Designing a minibinder against nitrogen regulatory protein P-II

Our target is nitrogen regulatory protein P-II, from a hydrothermal vent metagenome. Here is its sequence: MKLIRCYTRAENLDNIREKLFEAGAPGMSVMDALGIGKPLSQVEATGSDDASYLPQFKKRIMIEVAVDDKDCDDLVATLAEVCRTGSLGDGKIFIIPLDDAVRVRTGERGTQSLY

The site spans several beta strands, a short helix and the neighboring loops, and it mixes hydrophobic patches with positively charged side chains. We start from this 69-residue minibinder: SSFEDLSEETLAALRFIAELALSGEMEVLTDDDGDVWLFIKKNGGLYVFEFSKEEYEKFKEMEEELKKQ

Predicted starting complex, target first:
């Protein structure tokens, strides 16, 4: 079992939702995020011409999908295709191993609990 | 100390991020390029930082310095 964690531009949400359902994703969760990439490089590049020297957060989303190992690669490819523009800010997809999962309603365990 | 060559602006940014990490719940993930990602939950918010390896090393030093206080 894998947890797919996709961190990307907030405007990708509708497309991600559509494409993941088309690809057979069993479900997803979405969290709003505030993010900064390479924050010390940003401060150094801004210099002293900005009265605010704290890093500026950008609106992002983080989507998580838990799936069986056999379904992981296809969903990762789908997410990458939806999110890719070739520019900075496209995001990152993490693939995180899961030891187990439990459906709260029924007590089902393992991959059966995901679908 | 590794902080002596850093501008006041850089130190302030570094301290802000380290204070946020210490006051929240943090998960750390490393990618294949060696970049380090911090996922920090605090007060119902999610804050995500993408660090270079060098930035993460400075962050860890600041985090340790703040723990001594």
């Amino acid at each position: 079992m894998k947890l797919i964690r996709c961190y990307t531009r907030a405007e990708n949400l509708d497309n991600i939702r559509e494409k993941l359902f088309e690809a057979g994703a069993p479900g997803m969760s979405v969290m709003d995020a505030l993010g900064i990439g390479k924050p010390l490089s940003q401060v150094e590049a801004t210099g002293s011409d900005d009265a605010s020297y704290l890093p500026q957060f950008k609106k992002r989303i983080m989507i998580e999908v838990a799936v069986d190992d056999k379904d992981c690669d296809d969903l990762v490819a789908t997410l990458a295709e939806v999110c890719r523009t070739g520019s900075l800010g496209d995001g990152k997809i993490f693939i995180i191993p899961l030891d187990d999962a439990v459906r709260v309603r029924t007590g089902e365990r393992g991959t059966q609990s995901l679908y | 100390s590794s902080f002596e060559d850093l501008s006041e602006e850089t130190l302030a940014a570094l301290r802000f991020i380290a204070e946020l990490a210490l006051s929240g719940e943090m998960e750390v993930l490393t990618d294949d390029d060696g970049d380090v990602w911090l996922f920090i939950k605090k007060n119902g918010g999610l804050y995500v930082f993408e660090f270079s390896k060098e930035e993460y090393e400075k962050f860890k030093e600041m985090e340790e310095e703040l723990k001594k206080q």

The binder's third strand pairs with the target backbone at Leu34, Ile36 and Lys38. Its first two strands cover the area around target Phe94, while its helices meet the stretch from target Lys38 to Phe57. Every structure and outcome we discuss comes from computational prediction rather than measurement. Each mutant is made from the best design so far, the incumbent, and is compared with it.

We begin with Ile17Leu and Phe49Asp, and this mutant ranks far lower. In the incumbent, binder Ile17 rests on target Pro39, and binder Phe49 lies against target Ile36 and Phe57. The mutant cannot be placed reliably on the target. Putting a carboxylate in that hydrophobic patch is a likely cause, though the two mutations cannot be separated.

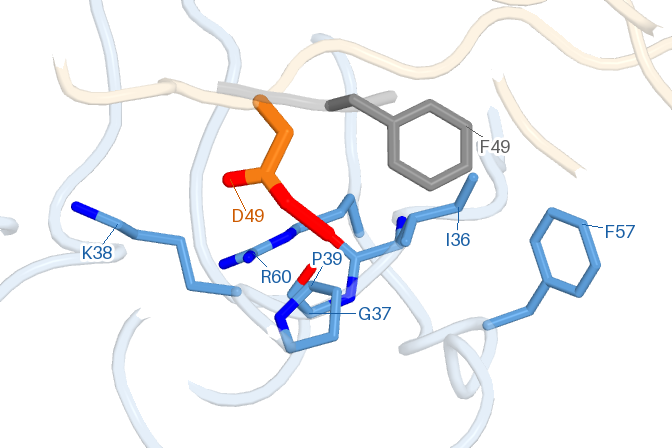
Binder Phe49Asp, with the old side chain gray, the new one orange, and target residues including Ile36, Pro39 and Phe57 blue. The close-ups each come from a single predicted structure, whose polar contacts are dashed; the text counts only contacts that most of the models share.

With Asp35Tyr, Leu46Trp and Glu50Tyr, the design ranks lower. The tryptophan keeps the leucine's packing on target Met31, Ala33 and Met62, and adds a backbone hydrogen bond to target Asp32. But both tyrosines give up salt bridges to target Lys38, and binder position 50 loses its backbone pairing. Those losses probably outweigh any gain.

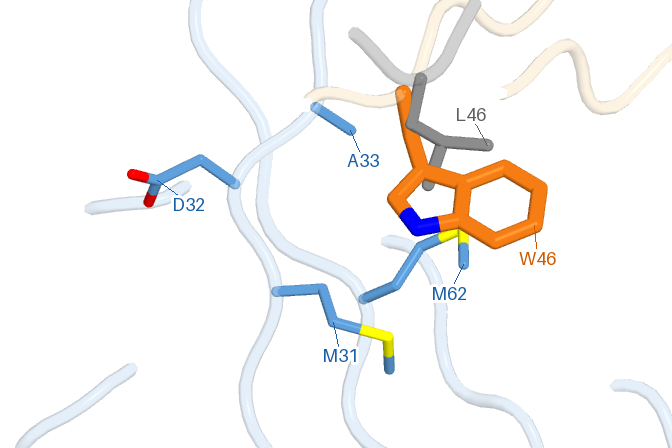
Binder Leu46Trp beside target Met31, Asp32, Ala33 and Met62.

Combining Asp31Glu with Asp35Tyr makes binding far less likely, by the model. The longer acid still forms a salt bridge with target Lys92 but stops packing against it, and the tyrosine again abandons target Lys38. Binder Val48 and Glu50 also lose their backbone hydrogen bonds to target Ile36, which suggests that the strand pairing has loosened.

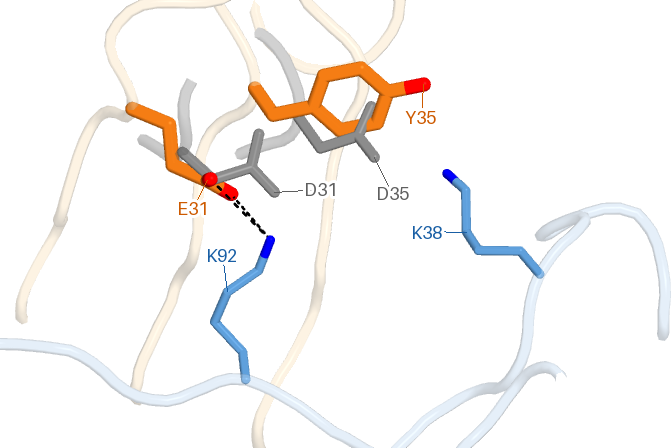
Binder Asp31Glu and Asp35Tyr with target Lys38 and Lys92.

Next come Glu9Asn and Ser52Thr, which leave the ranking about level, so neither is kept. Binder position 9 still touches target Tyr53, and position 52 still touches target Lys38. Each polar side chain seems to stand in for the one it replaces.

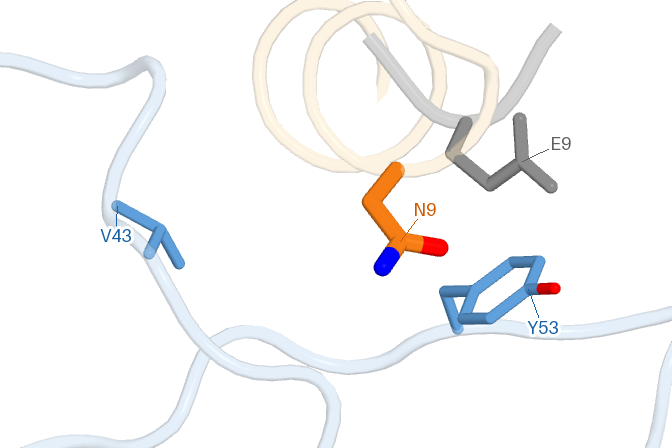
Binder Glu9Asn near target Val43 and Tyr53.

The mutant carrying Ala13Glu, Glu27Asp and Phe39Val ranks far lower, and its position on the target is uncertain. Originally, the alanine sits on target Pro55, the glutamate pairs with target Arg5, and the phenylalanine covers target Arg5, Met62 and Phe94. A charge beside proline, a shorter acid or a missing ring could each be responsible.

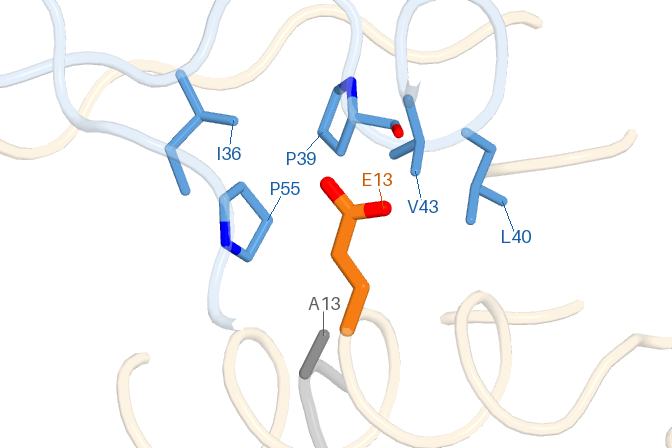
Binder Ala13Glu among target Ile36, Pro39, Leu40, Val43 and Pro55.

Now take Asp35Gln and Phe49Leu: the result ranks lower. Leucine still reaches target Ile36 and Phe57, though with less surface than the ring offers. Neutral glutamine makes no lasting contact where aspartate paired with target Lys38. The cost may lie in the lost charge, the thinner packing or both.

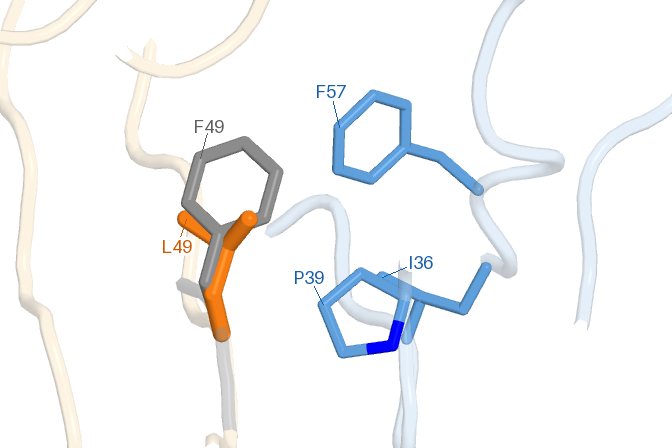
Binder Phe49Leu with target Ile36, Pro39 and Phe57.

Glu9Gln, Leu29Tyr and Glu55Ala together are far less likely to bind, by the model. No dependable complex emerges, so we reason from the incumbent. There, binder Glu9 touches target Tyr53, binder Leu29 meets target Phe94, and binder Glu55, on the second helix, hydrogen bonds to the backbone of target Leu40 and Ser41. Alanine's side chain cannot make those bonds, and tyrosine may crowd the leucine's space.

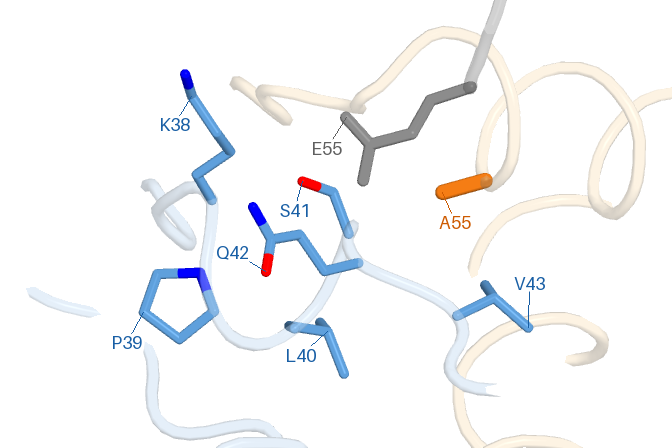
Binder Glu55Ala beside the target stretch from Lys38 to Val43.

Introducing Trp37Ile, Tyr47Phe and Glu55Gln also sends the ranking far down, with no trustworthy placement. The incumbent's tryptophan, on the second strand, spans target Tyr7, Lys92 and Phe94, an area isoleucine would struggle to cover. The other mutations take a hydroxyl from the ring lying on target Leu34 and Phe57, and a charge from beside the target's short helix. Any of them may contribute.

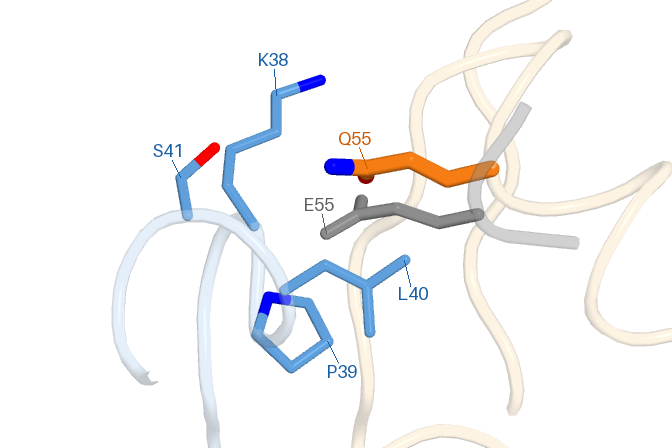
Binder Glu55Gln with target Lys38, Pro39, Leu40 and Ser41.

Val48Lys, Phe49Tyr and Phe51Leu, all on the binder's third strand, give a mutant that ranks far lower. The original residues pack, in turn, against target Tyr7, against Ile36 and Phe57, and against Pro39. The model no longer settles on a complex, perhaps because a charge and a hydroxyl are costly to bury along paired strands.

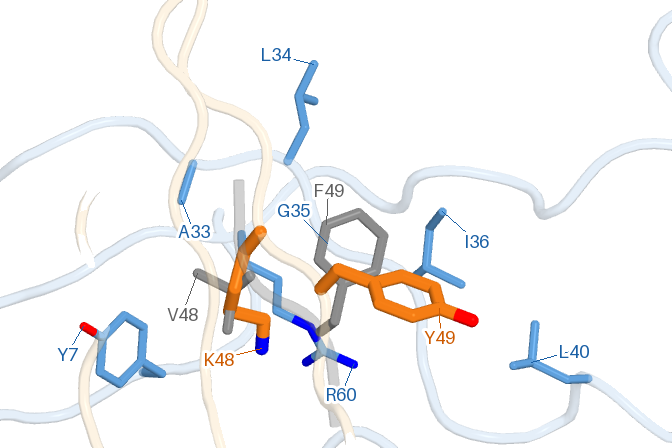
Binder Val48Lys and Phe49Tyr near target residues including Tyr7, Leu34 and Ile36.

By the model, binding is far less likely with Ala13Ser, Leu46Phe and Phe49His. The new phenylalanine keeps the leucine's contacts, but serine lets go of target Pro55, and histidine, while hydrogen bonding to the backbone of target Ile36, loses target Phe57. The binder shifts, and its first helix gives up packing on target Pro39 and Leu40. More polar side chains may suit this nonpolar surface poorly.

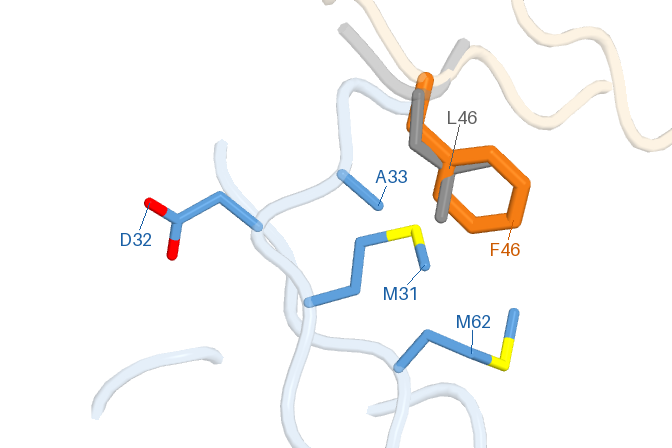
Binder Leu46Phe against target Met31, Asp32, Ala33 and Met62.

A mutant with Glu27Met, Leu29Glu and Phe49Thr lands far below the incumbent, without a convincing bound structure. Methionine cannot keep the salt bridge to target Arg5, and glutamate brings charge to where leucine met target Phe94. Threonine is probably too small to reach across target Ile36 and Phe57.

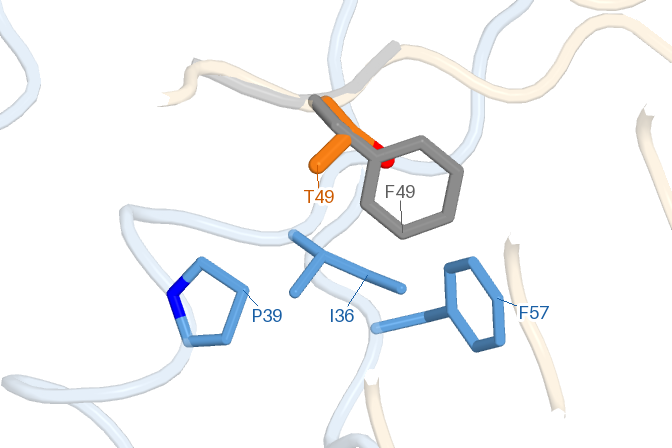
Binder Phe49Thr near target Ile36, Pro39 and Phe57.

Now take Asp5Asn and Glu9Asn. This mutant ranks higher and becomes the incumbent, carrying both mutations forward. Binder position 5, in a loop, makes no steady contact before or after. Binder Asn9 keeps target Tyr53 and adds a hydrogen bond to the backbone of target Ser48, while binder Thr10 gains packing and a hydrogen bond with target Glu44. These may steady the first helix. Recall, though, that Glu9Asn made little difference alongside Ser52Thr, so we cannot credit it alone.

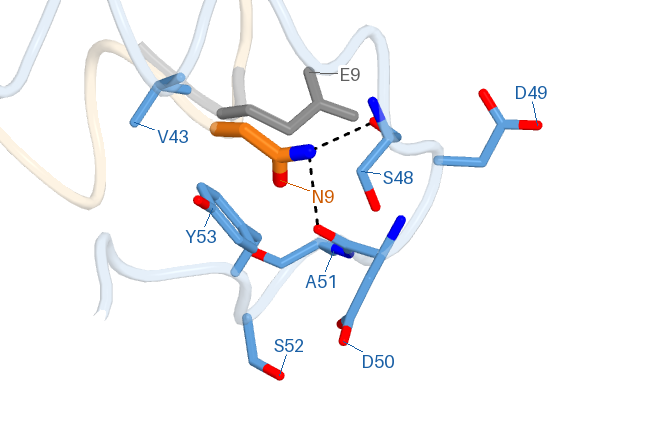
Binder Glu9Asn with target Val43 and the target segment from Ser48 to Tyr53.

Against this incumbent, Val48Leu, Phe49Trp and Phe51Leu rank far lower. All three positions stay hydrophobic, yet the model cannot locate the binder with confidence. The original packing on target Tyr7, Ile36, Phe57 and Pro39 seems to depend on shape as well as on nonpolar character.

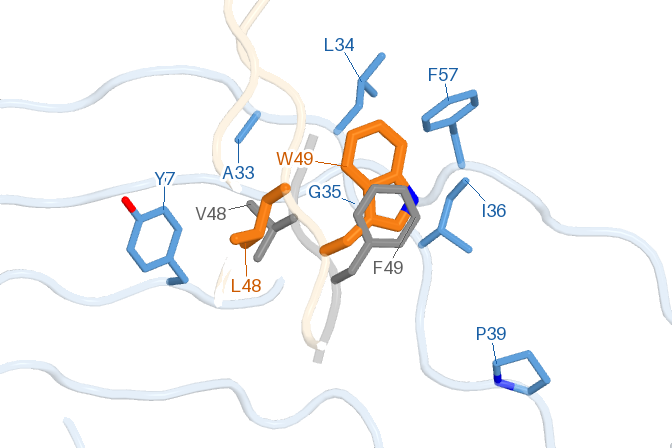
Binder Val48Leu and Phe49Trp with target residues including Tyr7, Ile36 and Phe57.

Pairing Phe49Lys with Glu55Leu leaves the design far less likely to bind, by the model, and the complex is poorly defined. Lysine puts a charge where the ring met target Ile36 and Phe57, while leucine removes the acid that bonded to the backbone of target Leu40 and Ser41. Both look mismatched to their surroundings.

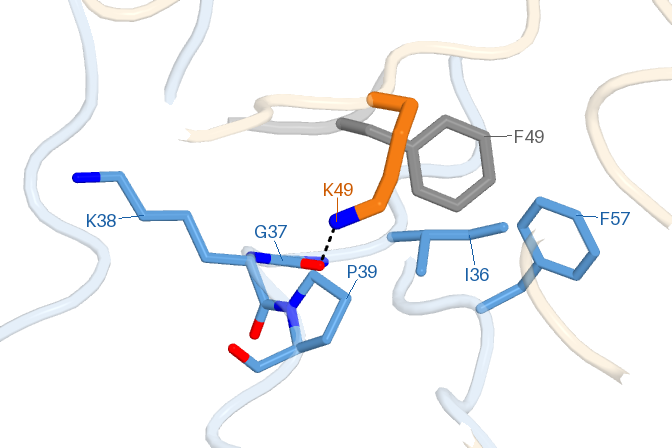
Binder Phe49Lys beside target Ile36 through Pro39, and Phe57.

The ranking drops steeply with Leu14Phe, Phe16Val and Leu46Glu, and no reliable arrangement is found. In the incumbent, binder Leu14 and Phe16 touch target Leu40 and Leu54 respectively, so resizing them may upset the fit of the first helix. Binder Leu46 sits among target Met31, Ala33 and Met62, which offer an acid no charged partner.

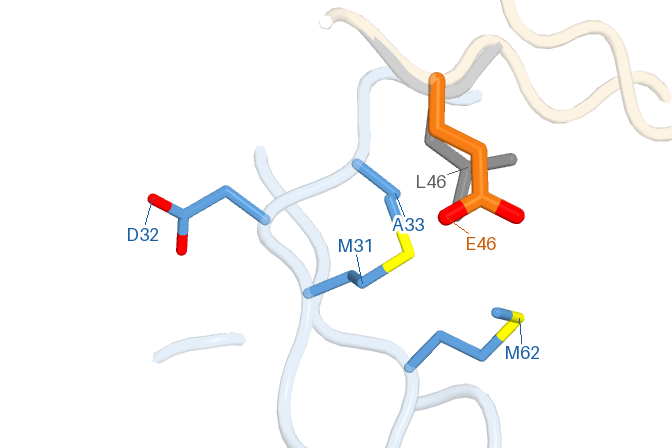
Binder Leu46Glu, laid onto the earlier design's pose, with target Met31, Asp32, Ala33 and Met62.

Asn9Gln, Phe39Trp and Phe51Lys likewise rank far lower, leaving the binder's placement in doubt. The longer amide may miss the backbone of target Ser48, tryptophan may overfill the space by target Arg5, Met62 and Phe94, and lysine is probably a poor substitute for a ring on target Pro39.

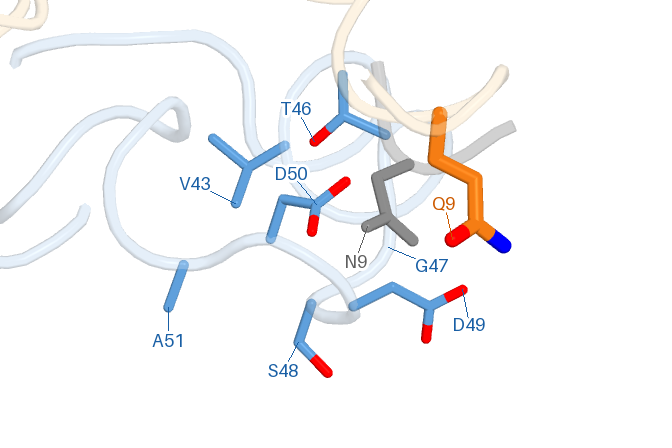
Binder Asn9Gln near target Val43 and the target segment from Thr46 to Ala51.

With Ile17Val, Leu29Lys and Asp35Ala, the model finds binding far less likely and offers no firm structure. Valine trims the side chain resting on target Pro39, and alanine cannot pair with target Lys38. Lysine replaces a hydrophobic contact on target Phe94 and might also be repelled by target Arg5.

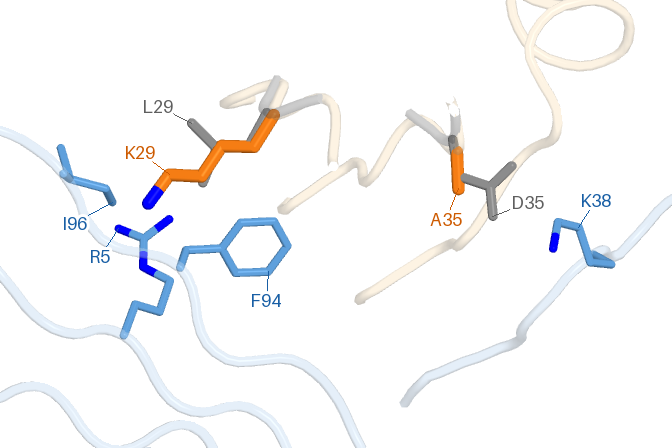
Binder Leu29Lys and Asp35Ala, laid onto the earlier design's pose, with target Arg5, Lys38, Phe94 and Ile96.

Next come Phe3Leu, Ala12Arg and Ala13Ile, which rank higher and are all kept. Binder position 3 has no stable target contact in either form. In the incumbent, binder Ala12 has none either, and Ala13 only grazes target Leu40, Val43 and Leu54. Now the arginine packs against target Leu54 and the isoleucine against target Pro55, although binder Thr10 and Phe16 lose their packing on target Glu44 and Leu54 respectively. Longer side chains plausibly fill the gap to the target loop, but the credit belongs to the set.

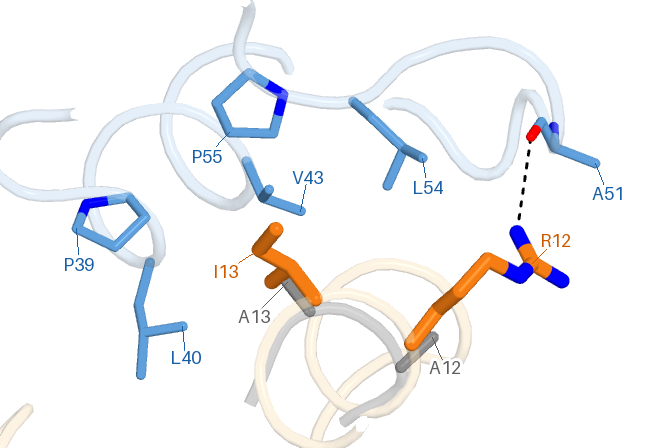
Binder Ala13Ile and Ala12Arg with target residues including Val43, Leu54 and Pro55.

That mutant is our best design overall. It carries Phe3Leu, Asp5Asn, Glu9Asn, Ala12Arg and Ala13Ile, and its sequence is: SSLENLSENTLRILRFIAELALSGEMEVLTDDDGDVWLFIKKNGGLYVFEFSKEEYEKFKEMEEELKKQ

It ranks far above the start, and its interface is predicted with confidence. The strand pairing is preserved, and binder Asn9 now hydrogen bonds to the backbone of target Asp50.

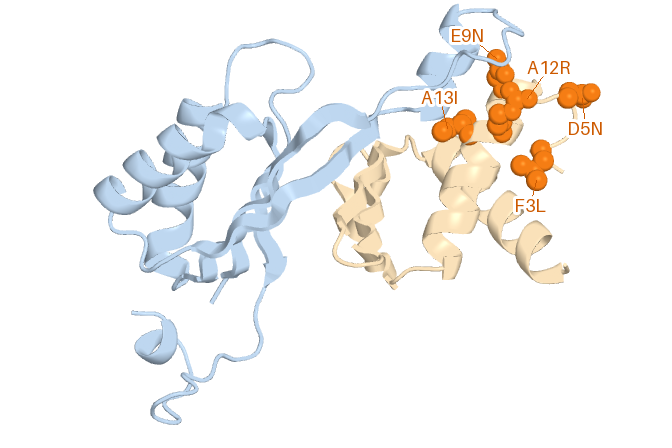
The whole final complex, with the target pale blue, the binder pale orange, and side chains that differ from the start as orange spheres.

So what does this target want? Since the mutations come in groups, our lessons about single positions are inferences. The predictions favor a binder strand paired with target Leu34, Ile36 and Lys38, carrying closely fitted hydrophobic side chains: Leu46, Val48, Phe49 and Phe51. Every mutant replacing binder Phe49 ranks lower, with the one carrying leucine losing least. The predictions also favor keeping binder Leu29, Trp37 and Phe39 as a nonpolar cover over target Phe94.

Around that core, they favor acids on the binder: Glu27 for target Arg5, Asp31 for target Lys92, Asp35 and Glu50 for target Lys38, and Glu55 for the backbone of the target's short helix. They disfavor removing those charges, adding charge to the hydrophobic patches, or resizing the core residues. The room for predicted improvement lies in and just before the binder's first helix, where the best design offers the target loop a short amide at position 9 and larger side chains to pack against at positions 12 and 13.